User: The target is a Streptomyces protein of the nuclear transport factor 2 family, or possibly one domain of it.

Target sequence: MAESDAEGRVGTGPLGTHPDHTAPLGTDPDGTDPVGTDLIGVVRRFNAAINDRNLDALASLMSDEHTFVDSEGGVVRGKPACLEAWRGFFAAFPDYRNTFDDLIVRGDVVAVRGYSVCSRPELAGPALWTARVSGAVVDEWRVYTDSPEVRREFGLPLPLPDA

Starting nanobody: QVQLVESGGGSVQAGGSLRLSCAASGSIDNIKFLGWYRQAPGKQRELVAAIVLEDNTVYADFVKGRFTISRDNAKNTVYLQMNSLKPEDTAVYYCKASKYLFVFDVGGDGYWGQGTQVTVSS

Predicted structure:
């Protein structure tokens, strides 16, 4: 009955990850800031919409062909389908939240290390995400099983070597 | 390779009850999502109810407490008890199963049954 966190939609694992890995700057999107700078802001707003269960905000942050990819390779294509899927997910797991610890920009992709909190242990623990961003919207939201291989691929901090 | 067979459909008068069954067979060890959808004539298929991670249930707003989804793991069967049926509940009802959790949308990855007709006369 207990689900392994190998499912990868969210991870499980130790708590105690550093709470603030972003540089809170007075970034001003009005002043034609570089796309790379605004990418983190877009991704943080996307996650805030998830944490707030705000489907309208999510819709405003999705491109028309927005795609969700889970850690096992399951795919939901298109903004209407992804919103339908989030609606069901929020109803099924009303206490699900994500916390981002490290965000690294790689071209048009933001790679994220963090963790999820949920009363369902299958959905709690360490997790990795990537978001591909175009302008002010997310084209792809992808979840990964937390692993050293994925962390290395995206330049995310590795765990301590004495595991 | 998962195969789903729905049963329990039929005709009832408004206010009546039906119990739908969906029997799953094949490679079912990883199934995390079991759901019921419906498609009325001229309408798109829509979620009715789902059970996720064995015991987390979701219902569409139009259900309003009239339907109950449940499962029997020994029989690999999911049920939809439908009470207080209305003519607008007339539709083909489909069962969906998936190993993924994020599949509430109609087009998401999963296996579908062939459907069972429910007709509610006024």
């Amino acid at each position: 009955m207990a689900e392994s966190d190998a499912e990868g939609r969210v991870g499980t694992g130790p708590l105690g990850t550093h709470p603030d890995h972003t540089a809170p700057l007075g970034t001003d999107p009005d002043g034609t800031d570089p796309v790379g700078t605004d990418l983190i802001g877009v991704v943080r707003r996307f996650n805030a919409a998830i944490n707030d269960r705000n489907l309208d905000a999510l819709a405003s942050l999705m491109s028309d062909e927005h795609t969700f990819v889970d850690s096992e390779g399951g795919v939901v294509r298109g903004k209407p389908a992804c919103l339908e899927a989030w609606r069901g997910f929020f109803a099924a797991f009303p206490d699900y939240r994500n916390t981002f610890d490290d965000l690294i920009v790689r071209g048009d992709v933001v790679a994220v290390r963090g963790y999820s909190v949920c009363s369902r242990p299958e959905l709690a623990g360490p997790a990795l995400w990537t978001a591909r961003v175009s302008g002010a919207v997310v084209d792809e939201w992808r979840v990964y099983t937390d692993s050293p291989e994925v962390r290395r691929e995206f330049g995310l901090p590795l765990p301590l070597p004495d595991a | 390779q998962v195969q789903l067979v729905e049963s329990g459909g039929g005709s009832v008068q408004a206010g009546g009850s039906l119990r739908l069954s969906c029997a799953a067979s094949g490679s079912i060890d990883n199934i995390k999502f079991l759901g019921w959808y419906r498609q009325a004539p001229g309408k798109q298929r829509e979620l009715v109810a789902a059970i996720v991670l064995e015991d987390n249930t979701v219902y569409a707003d139009f259900v309003k407490g009239r339907f109950t989804i449940s499962r029997d793991n020994a029989k690999n069967t999911v049920y939809l008890q439908m009470n207080s049926l209305k003519p607008e509940d007339t539709a083909v009802y489909y069962c969906k199963a998936s190993k993924y959790l994020f599949v509430f949308d109609v087009g998401g990855d999963g296996y579908w049954g062939q459907g069972t007709q429910v007709t509610v006369s006024s």

Where is the site?

Advisor: Numbering each chain sequentially, it spans the target's helical stretch from Ala81 to Ala92, strand residues including Phe68, Asp70 and Val76, and loop residues Glu72, Phe93, Arg120, Glu122 and Leu123. The nanobody meets it with CDR2 and CDR3. All structures and outcomes here are model predictions, untested by experiment. Each mutant is compared with the template, the best design so far.

User: What does L53S+Y100L+L101F do? In CDR2, Leu53 touches the target's Phe93, Arg120 and Glu122. In CDR3, Tyr100 meets target Glu72 and Gly74, and Leu101 grazes Leu123.

Advisor: The mutant is predicted to bind worse, in a different pose. Ser53 has no lasting contact, Leu100 moves to target Glu122 and Leu123, and Phe101 meets Ala85 and Phe89. Losing leucine's nonpolar surface at 53 may matter, but the mutations cannot be separated.

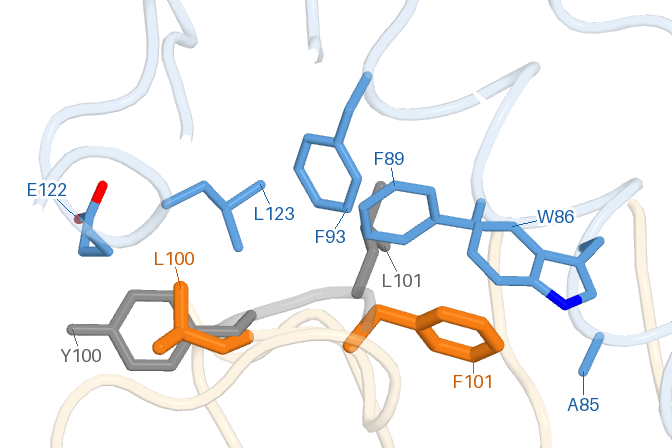
Y100L and L101F near target Ala85, Phe89, Glu122 and Leu123, with the old binder overlaid on the new pose (old side chains gray, new orange, target blue). Each close-up shows one of several predicted models, with close polar atoms joined by dashes; some don't hold up in repeat predictions, and the text doesn't count them.

User: And K32Y? Lys32, in CDR1, only brushes the target's Glu72.

Advisor: It is expected to reduce affinity sharply. The nanobody docks differently, with Tyr32 against target Ala92 and Phe93 and hydrogen bonded to Arg120. CDR2 occupies that patch in the template, so the ring may be competing with it.

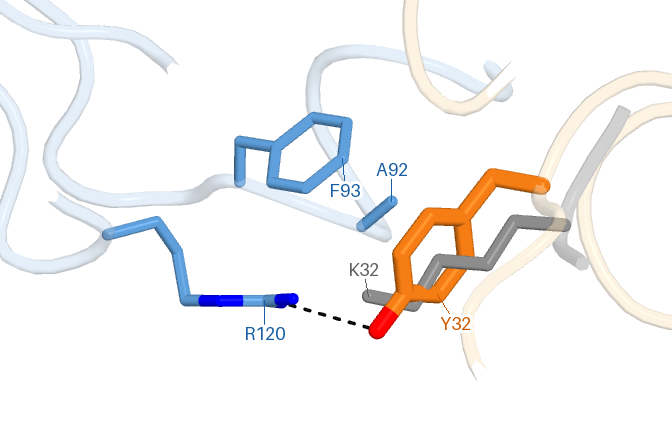
K32Y by target Ala92, Phe93 and Arg120, with the old binder overlaid on the new pose.

User: How about N56V in CDR2? Asn56 touches target Phe93 and hydrogen bonds to Arg120 and the Ala92 backbone.

Advisor: This is a better predicted binder and becomes the template. Val56 gives up the hydrogen bonds but nestles against the same residues. Burying a nonpolar group here is probably worth more than polar bonds that water could also supply.

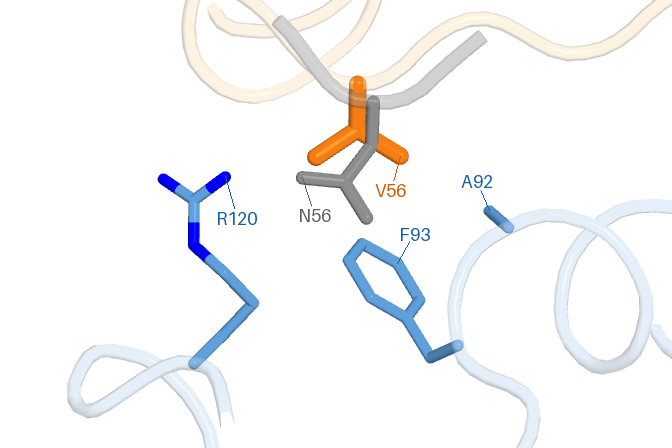
N56V with target Ala92, Phe93 and Arg120.

User: Lys99 in CDR3 makes slight contact with target Glu72. What happens with K99R?

Advisor: It is predicted to be tolerated, without a gain, so the template stays. Arg99 keeps the positive charge and likewise only skims Glu72.

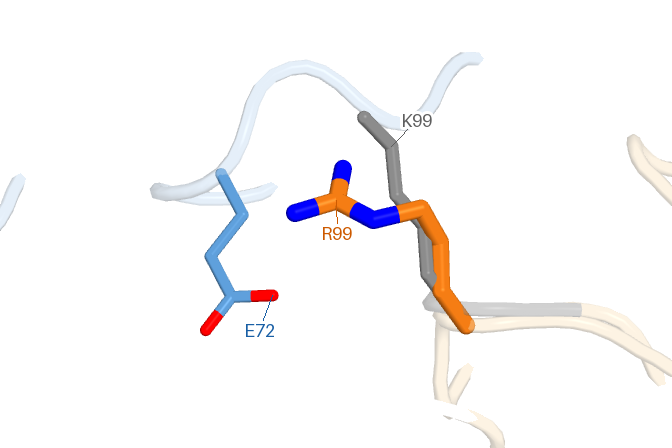
K99R beside target Glu72.

User: What about F102D? Phe102, in CDR3, sits among the target's Phe68, Val76, Ala85, Trp86 and Phe89.

Advisor: The mutant scores far below the template, and its placement on the target is uncertain. Aspartate probably cannot afford to shed its water and enter such a hydrophobic pocket.

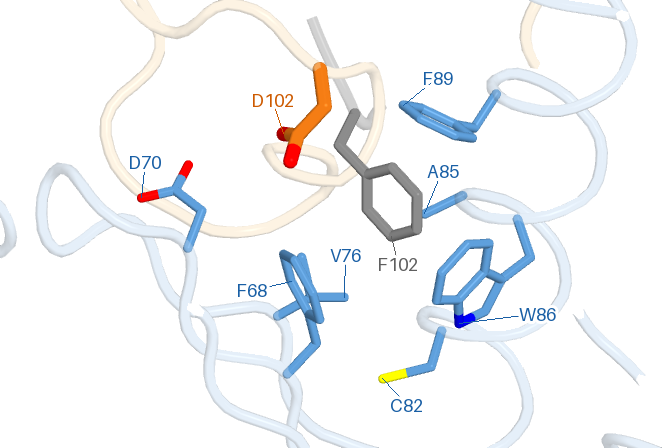
F102D with target Phe68, Val76, Ala85, Trp86 and Phe89.

User: Nearby, Phe104 lies against target Ala85, Gly88 and Phe89. How does F104L fare?

Advisor: It is predicted to bind much worse. Leu104 keeps only Ala85, and the nanobody's Val56, Val58 and Asp105 lose target Arg120, Ala91 and Glu84, respectively. Alanine and glycine leave a flat patch on the helix, which a ring probably covers better than a branched chain.

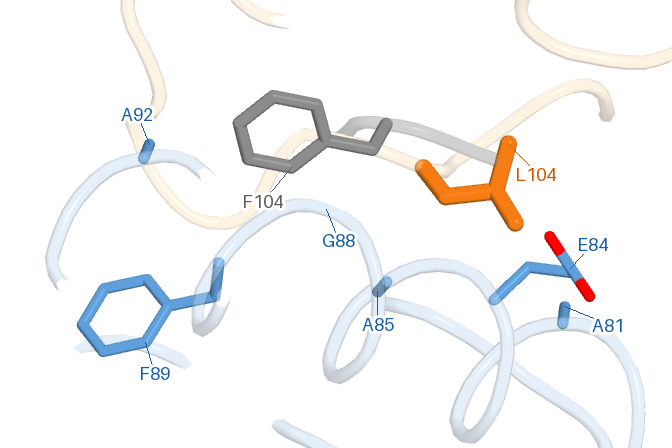
F104L with target Ala85, Gly88 and Phe89.

User: And V58F? Val58, in CDR2, rests on the target's Ala91 and Ala92.

Advisor: That is predicted to be severely damaging. Phe58 merely grazes target Gly88, and the nanobody's Phe102 loses target Val76. The ring may be too bulky to lie where valine fits.

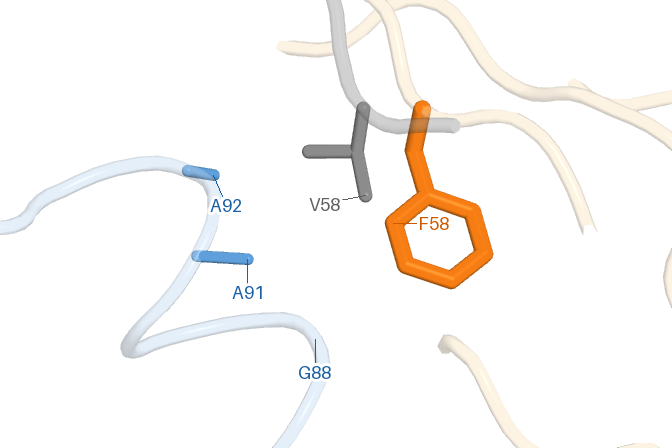
V58F with target Gly88, Ala91 and Ala92.

User: What does V58I do at that same alanine contact?

Advisor: It scores about level with the template, so valine stays. Ile58 keeps target Ala91 and Ala92 and adds Gly88. One extra carbon seems to fit, though the added contact brings no clear benefit.

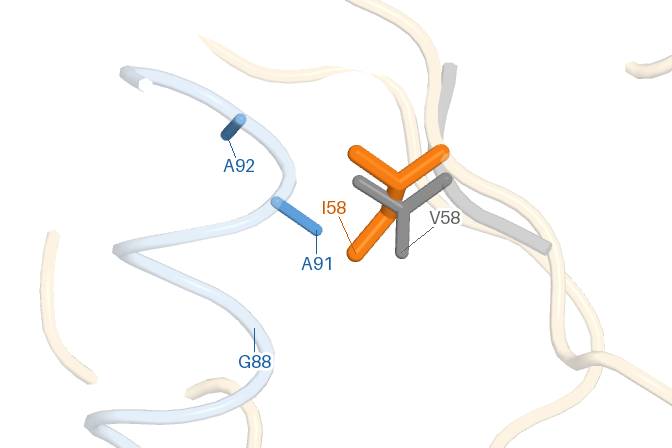
V58I with target Gly88, Ala91 and Ala92.

User: Consider L101Y+F102Y+F104L. Leu101 touches target Leu123, Phe102 fills the hydrophobic pocket, and Phe104 covers the helix.

Advisor: This is a far poorer predicted binder. Tyr101 reaches target Phe89, Phe93 and Leu123. Tyr102 keeps Phe68 but trades the rest of the pocket for a hydrogen bond to Asp70, and Leu104 hardly meets the helix. Some CDR2 contacts also go, as does a salt bridge between the nanobody's Lys32 and target Glu72. F104L is very costly alone, so the tyrosines' share is unclear.

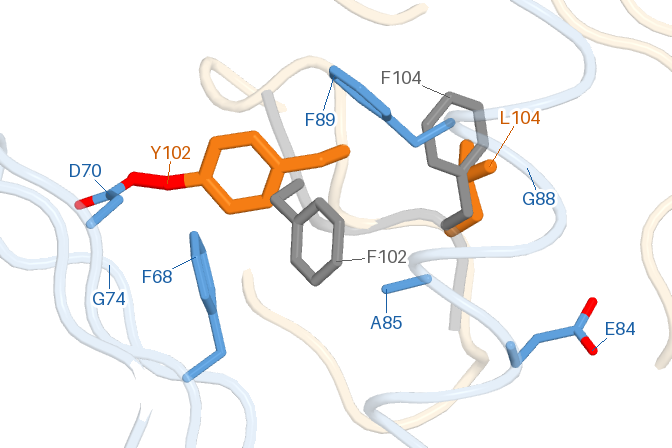
F102Y and F104L with target Phe68, Asp70, Ala85, Gly88 and Phe89.

User: What of F102M+V106S+D109N, all in CDR3? Phe102 is in the pocket, Val106 has no consistent contact, and Asp109 brushes target Val75.

Advisor: The combination is expected to enhance affinity and becomes the template. Met102 contacts target Phe68, Ala85, Trp86 and Phe89, though not Val76. Ser106 makes a backbone hydrogen bond with target Glu84, and Asn109 bonds to the Val75 backbone, while the nanobody's Val56 loses Arg120. Flexible, nonpolar methionine plausibly suits the pocket, but no single mutation can be credited.

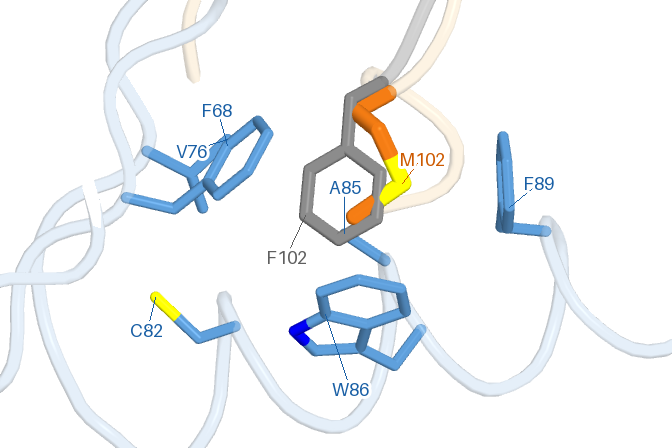
F102M with target Phe68, Val76, Ala85, Trp86 and Phe89.

User: And L53F+L101Q+F104I? Leu53 touches target Phe93, Arg120 and Glu122, Leu101 touches Leu123, and Phe104 lies on Ala85, Gly88 and Phe89.

Advisor: Predicted binding is much worse, and no reliable arrangement of the complex emerges. Removing the ring at 104 is a plausible cause, given F104L, but the other mutations may contribute.

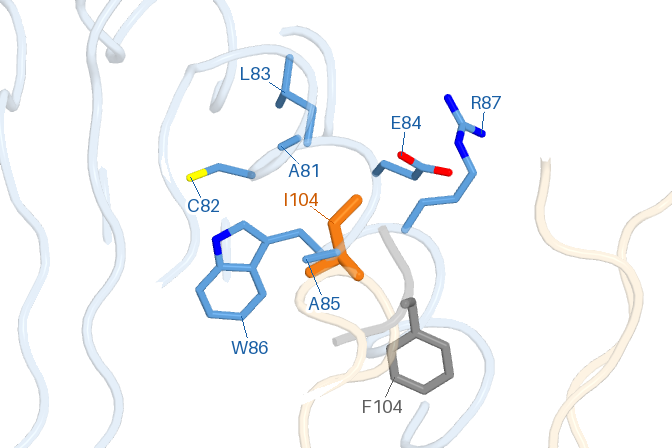
F104I near target Glu84, Ala85 and Trp86, with the mutant overlaid on the earlier design's pose.

User: Asn109 hydrogen bonds to the target's Val75 backbone. What does N109K do?

Advisor: It is expected to leave affinity about unchanged, and asparagine stays. Lys109 makes no stable contact, which suggests that this hydrogen bond contributes little.

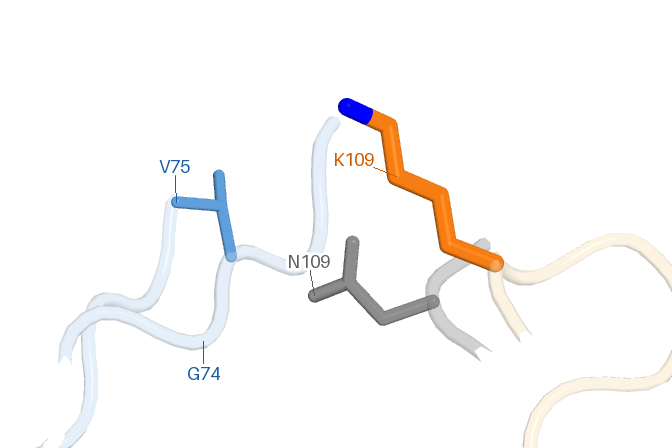
N109K near target Gly74 and Val75.

User: How does F104Y compare? Phe104 still lies on target Ala85, Gly88 and Phe89.

Advisor: It scores far below the template. Tyr104 touches the same residues, so the contacts do not explain the drop. Perhaps its hydroxyl is partly buried without a partner.

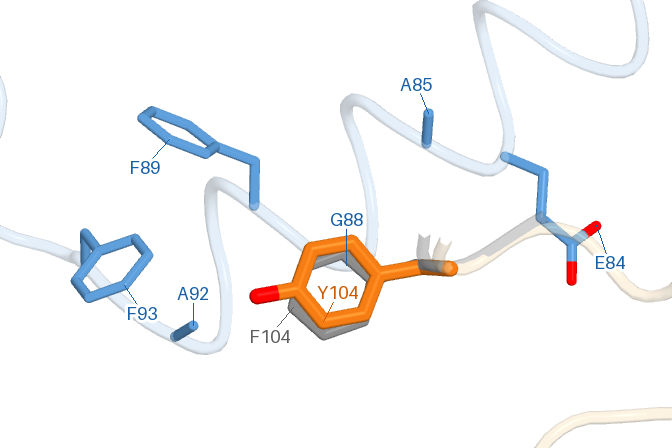
F104Y with target Ala85, Gly88, Phe89 and Ala92.

User: What about L53Q alone, where leucine meets target Phe93, Arg120 and Glu122?

Advisor: The mutation is predicted to be highly damaging. The pose shifts, and Gln53 is left with just a backbone hydrogen bond to Arg120. A polar amide is probably a poor substitute for leucine against Phe93 and the carbon stems of the charged residues.

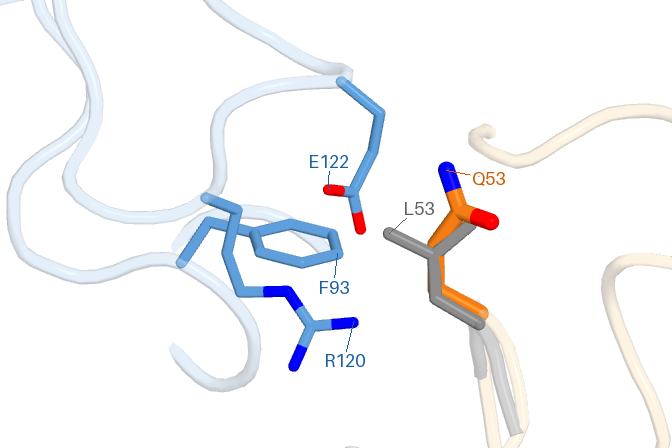
L53Q with target Phe93, Arg120 and Glu122.

User: And F104W, replacing the phenylalanine over target Ala85, Gly88 and Phe89?

Advisor: It is predicted to be advantageous and joins the template. Trp104 spans Ala85, Gly88 and Ala92. The nanobody's Leu101 picks up target Phe89, Val56 regains Arg120, and Leu53 gains Leu123 while keeping only a backbone bond to Arg120. The broader ring probably covers more of the flat helix face without placing a hydroxyl at its tip.

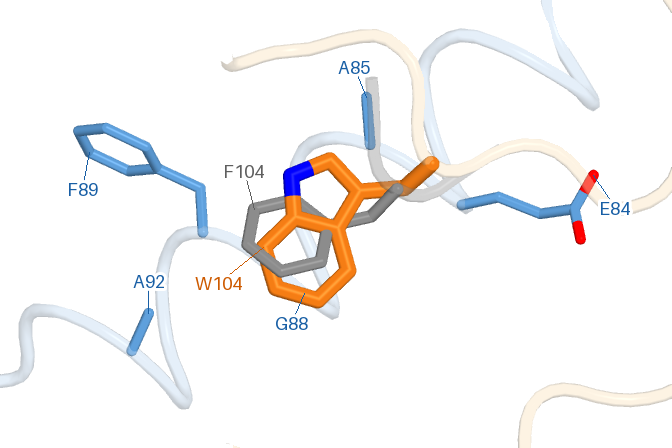
F104W with target Ala85, Gly88, Phe89 and Ala92.

User: What happens with L53Q+V56A+S106N? Leu53 contacts target Phe93, Arg120, Glu122 and Leu123, Val56 touches Ala92, Phe93 and Arg120, and Ser106 hydrogen bonds to Glu84.

Advisor: The mutant is predicted to bind far worse and adopts another pose. Gln53 moves to target Ala92, Ala56 holds no contact, and Asn106 grazes Thr145. Stripping nonpolar surface from CDR2 likely releases that loop. L53Q alone is very costly on the previous template and could suffice here.

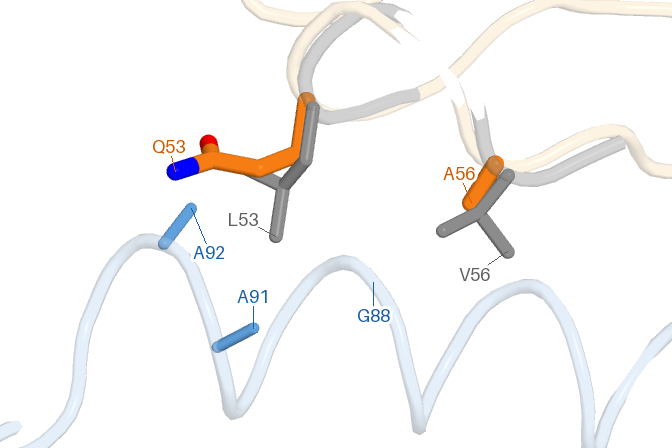
L53Q and V56A near target Gly88, Ala91 and Ala92, with the old binder overlaid on the new pose.

User: Val103, in CDR3, lightly touches target Val76. What does V103A do?

Advisor: It is predicted to be tolerated but no better, so the template is unchanged. Ala103 loses that contact, the nanobody's Trp104 gains target Phe89, and Leu53 loses Leu123. The side chain at 103 seems to bear little load.

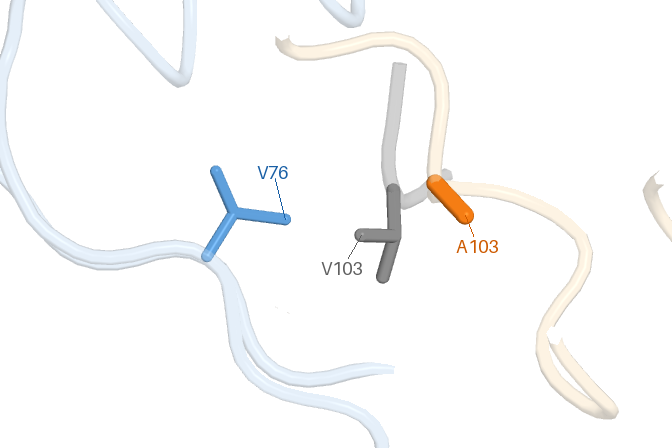
V103A near target Val76.

User: And Y100H? Tyr100 lies along the target's Glu72, Gly73 and Gly74.

Advisor: It scores about the same, and tyrosine stays. His100 keeps Glu72 and Gly74 and hydrogen bonds to target Asp70, while the nanobody's Trp104 gains Phe89. Either ring appears to suit this polar edge.

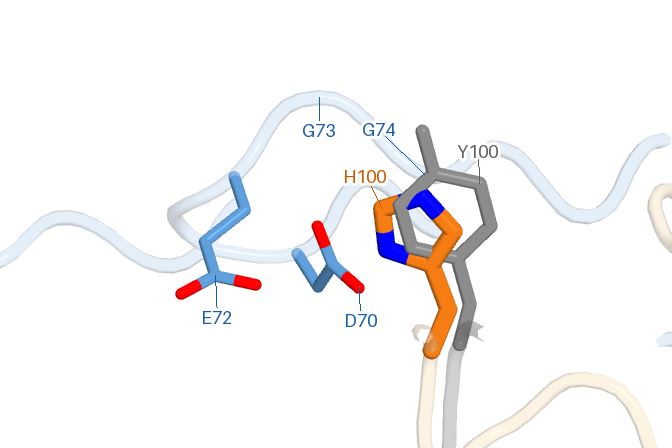
Y100H with target Asp70, Glu72, Gly73 and Gly74.

User: Which design is best overall?

Advisor: The one carrying N56V+F102M+F104W+V106S+D109N. It is predicted to bind far better than the starting nanobody, with a confidently modelled interface.

Its sequence: QVQLVESGGGSVQAGGSLRLSCAASGSIDNIKFLGWYRQAPGKQRELVAAIVLEDVTVYADFVKGRFTISRDNAKNTVYLQMNSLKPEDTAVYYCKASKYLMVWDSGGNGYWGQGTQVTVSS

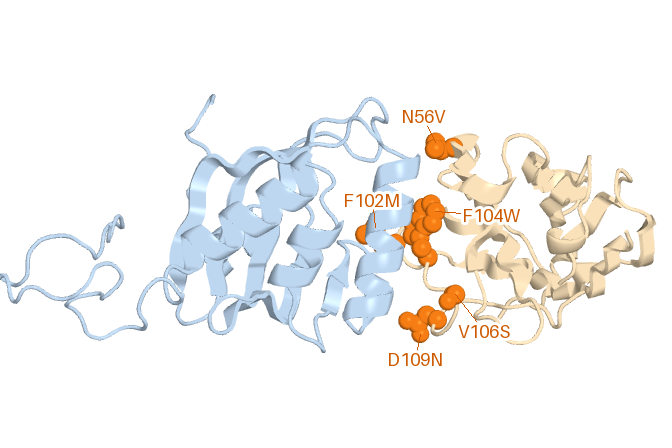
The final complex, with the target pale blue, the binder pale orange and side chains that differ from the start as orange spheres.

User: What does this target want from a binder?

Advisor: The predictions favor nonpolar side chains of the right shape. In CDR3, position 102 needs a hydrophobic residue, methionine or phenylalanine, for the pocket of target Phe68, Ala85, Trp86 and Phe89. Position 104 needs a ring over target Ala85 and Gly88, with tryptophan ahead of phenylalanine. In CDR2, the predictions favor leucine at 53 and valine at 56 around target Phe93, and valine or isoleucine at 58 against Ala91 and Ala92.

Polar contacts border this core: the nanobody's Lys32 and Asp55 form salt bridges with target Glu72 and Arg120, and Ser106 bonds to Glu84. Positions 99, 100, 103 and 109 each accept a substitution with little predicted effect. The changes to avoid are aspartate at 102, leucine or tyrosine at 104, polar residues at 53, and bulky rings at 32 or 58.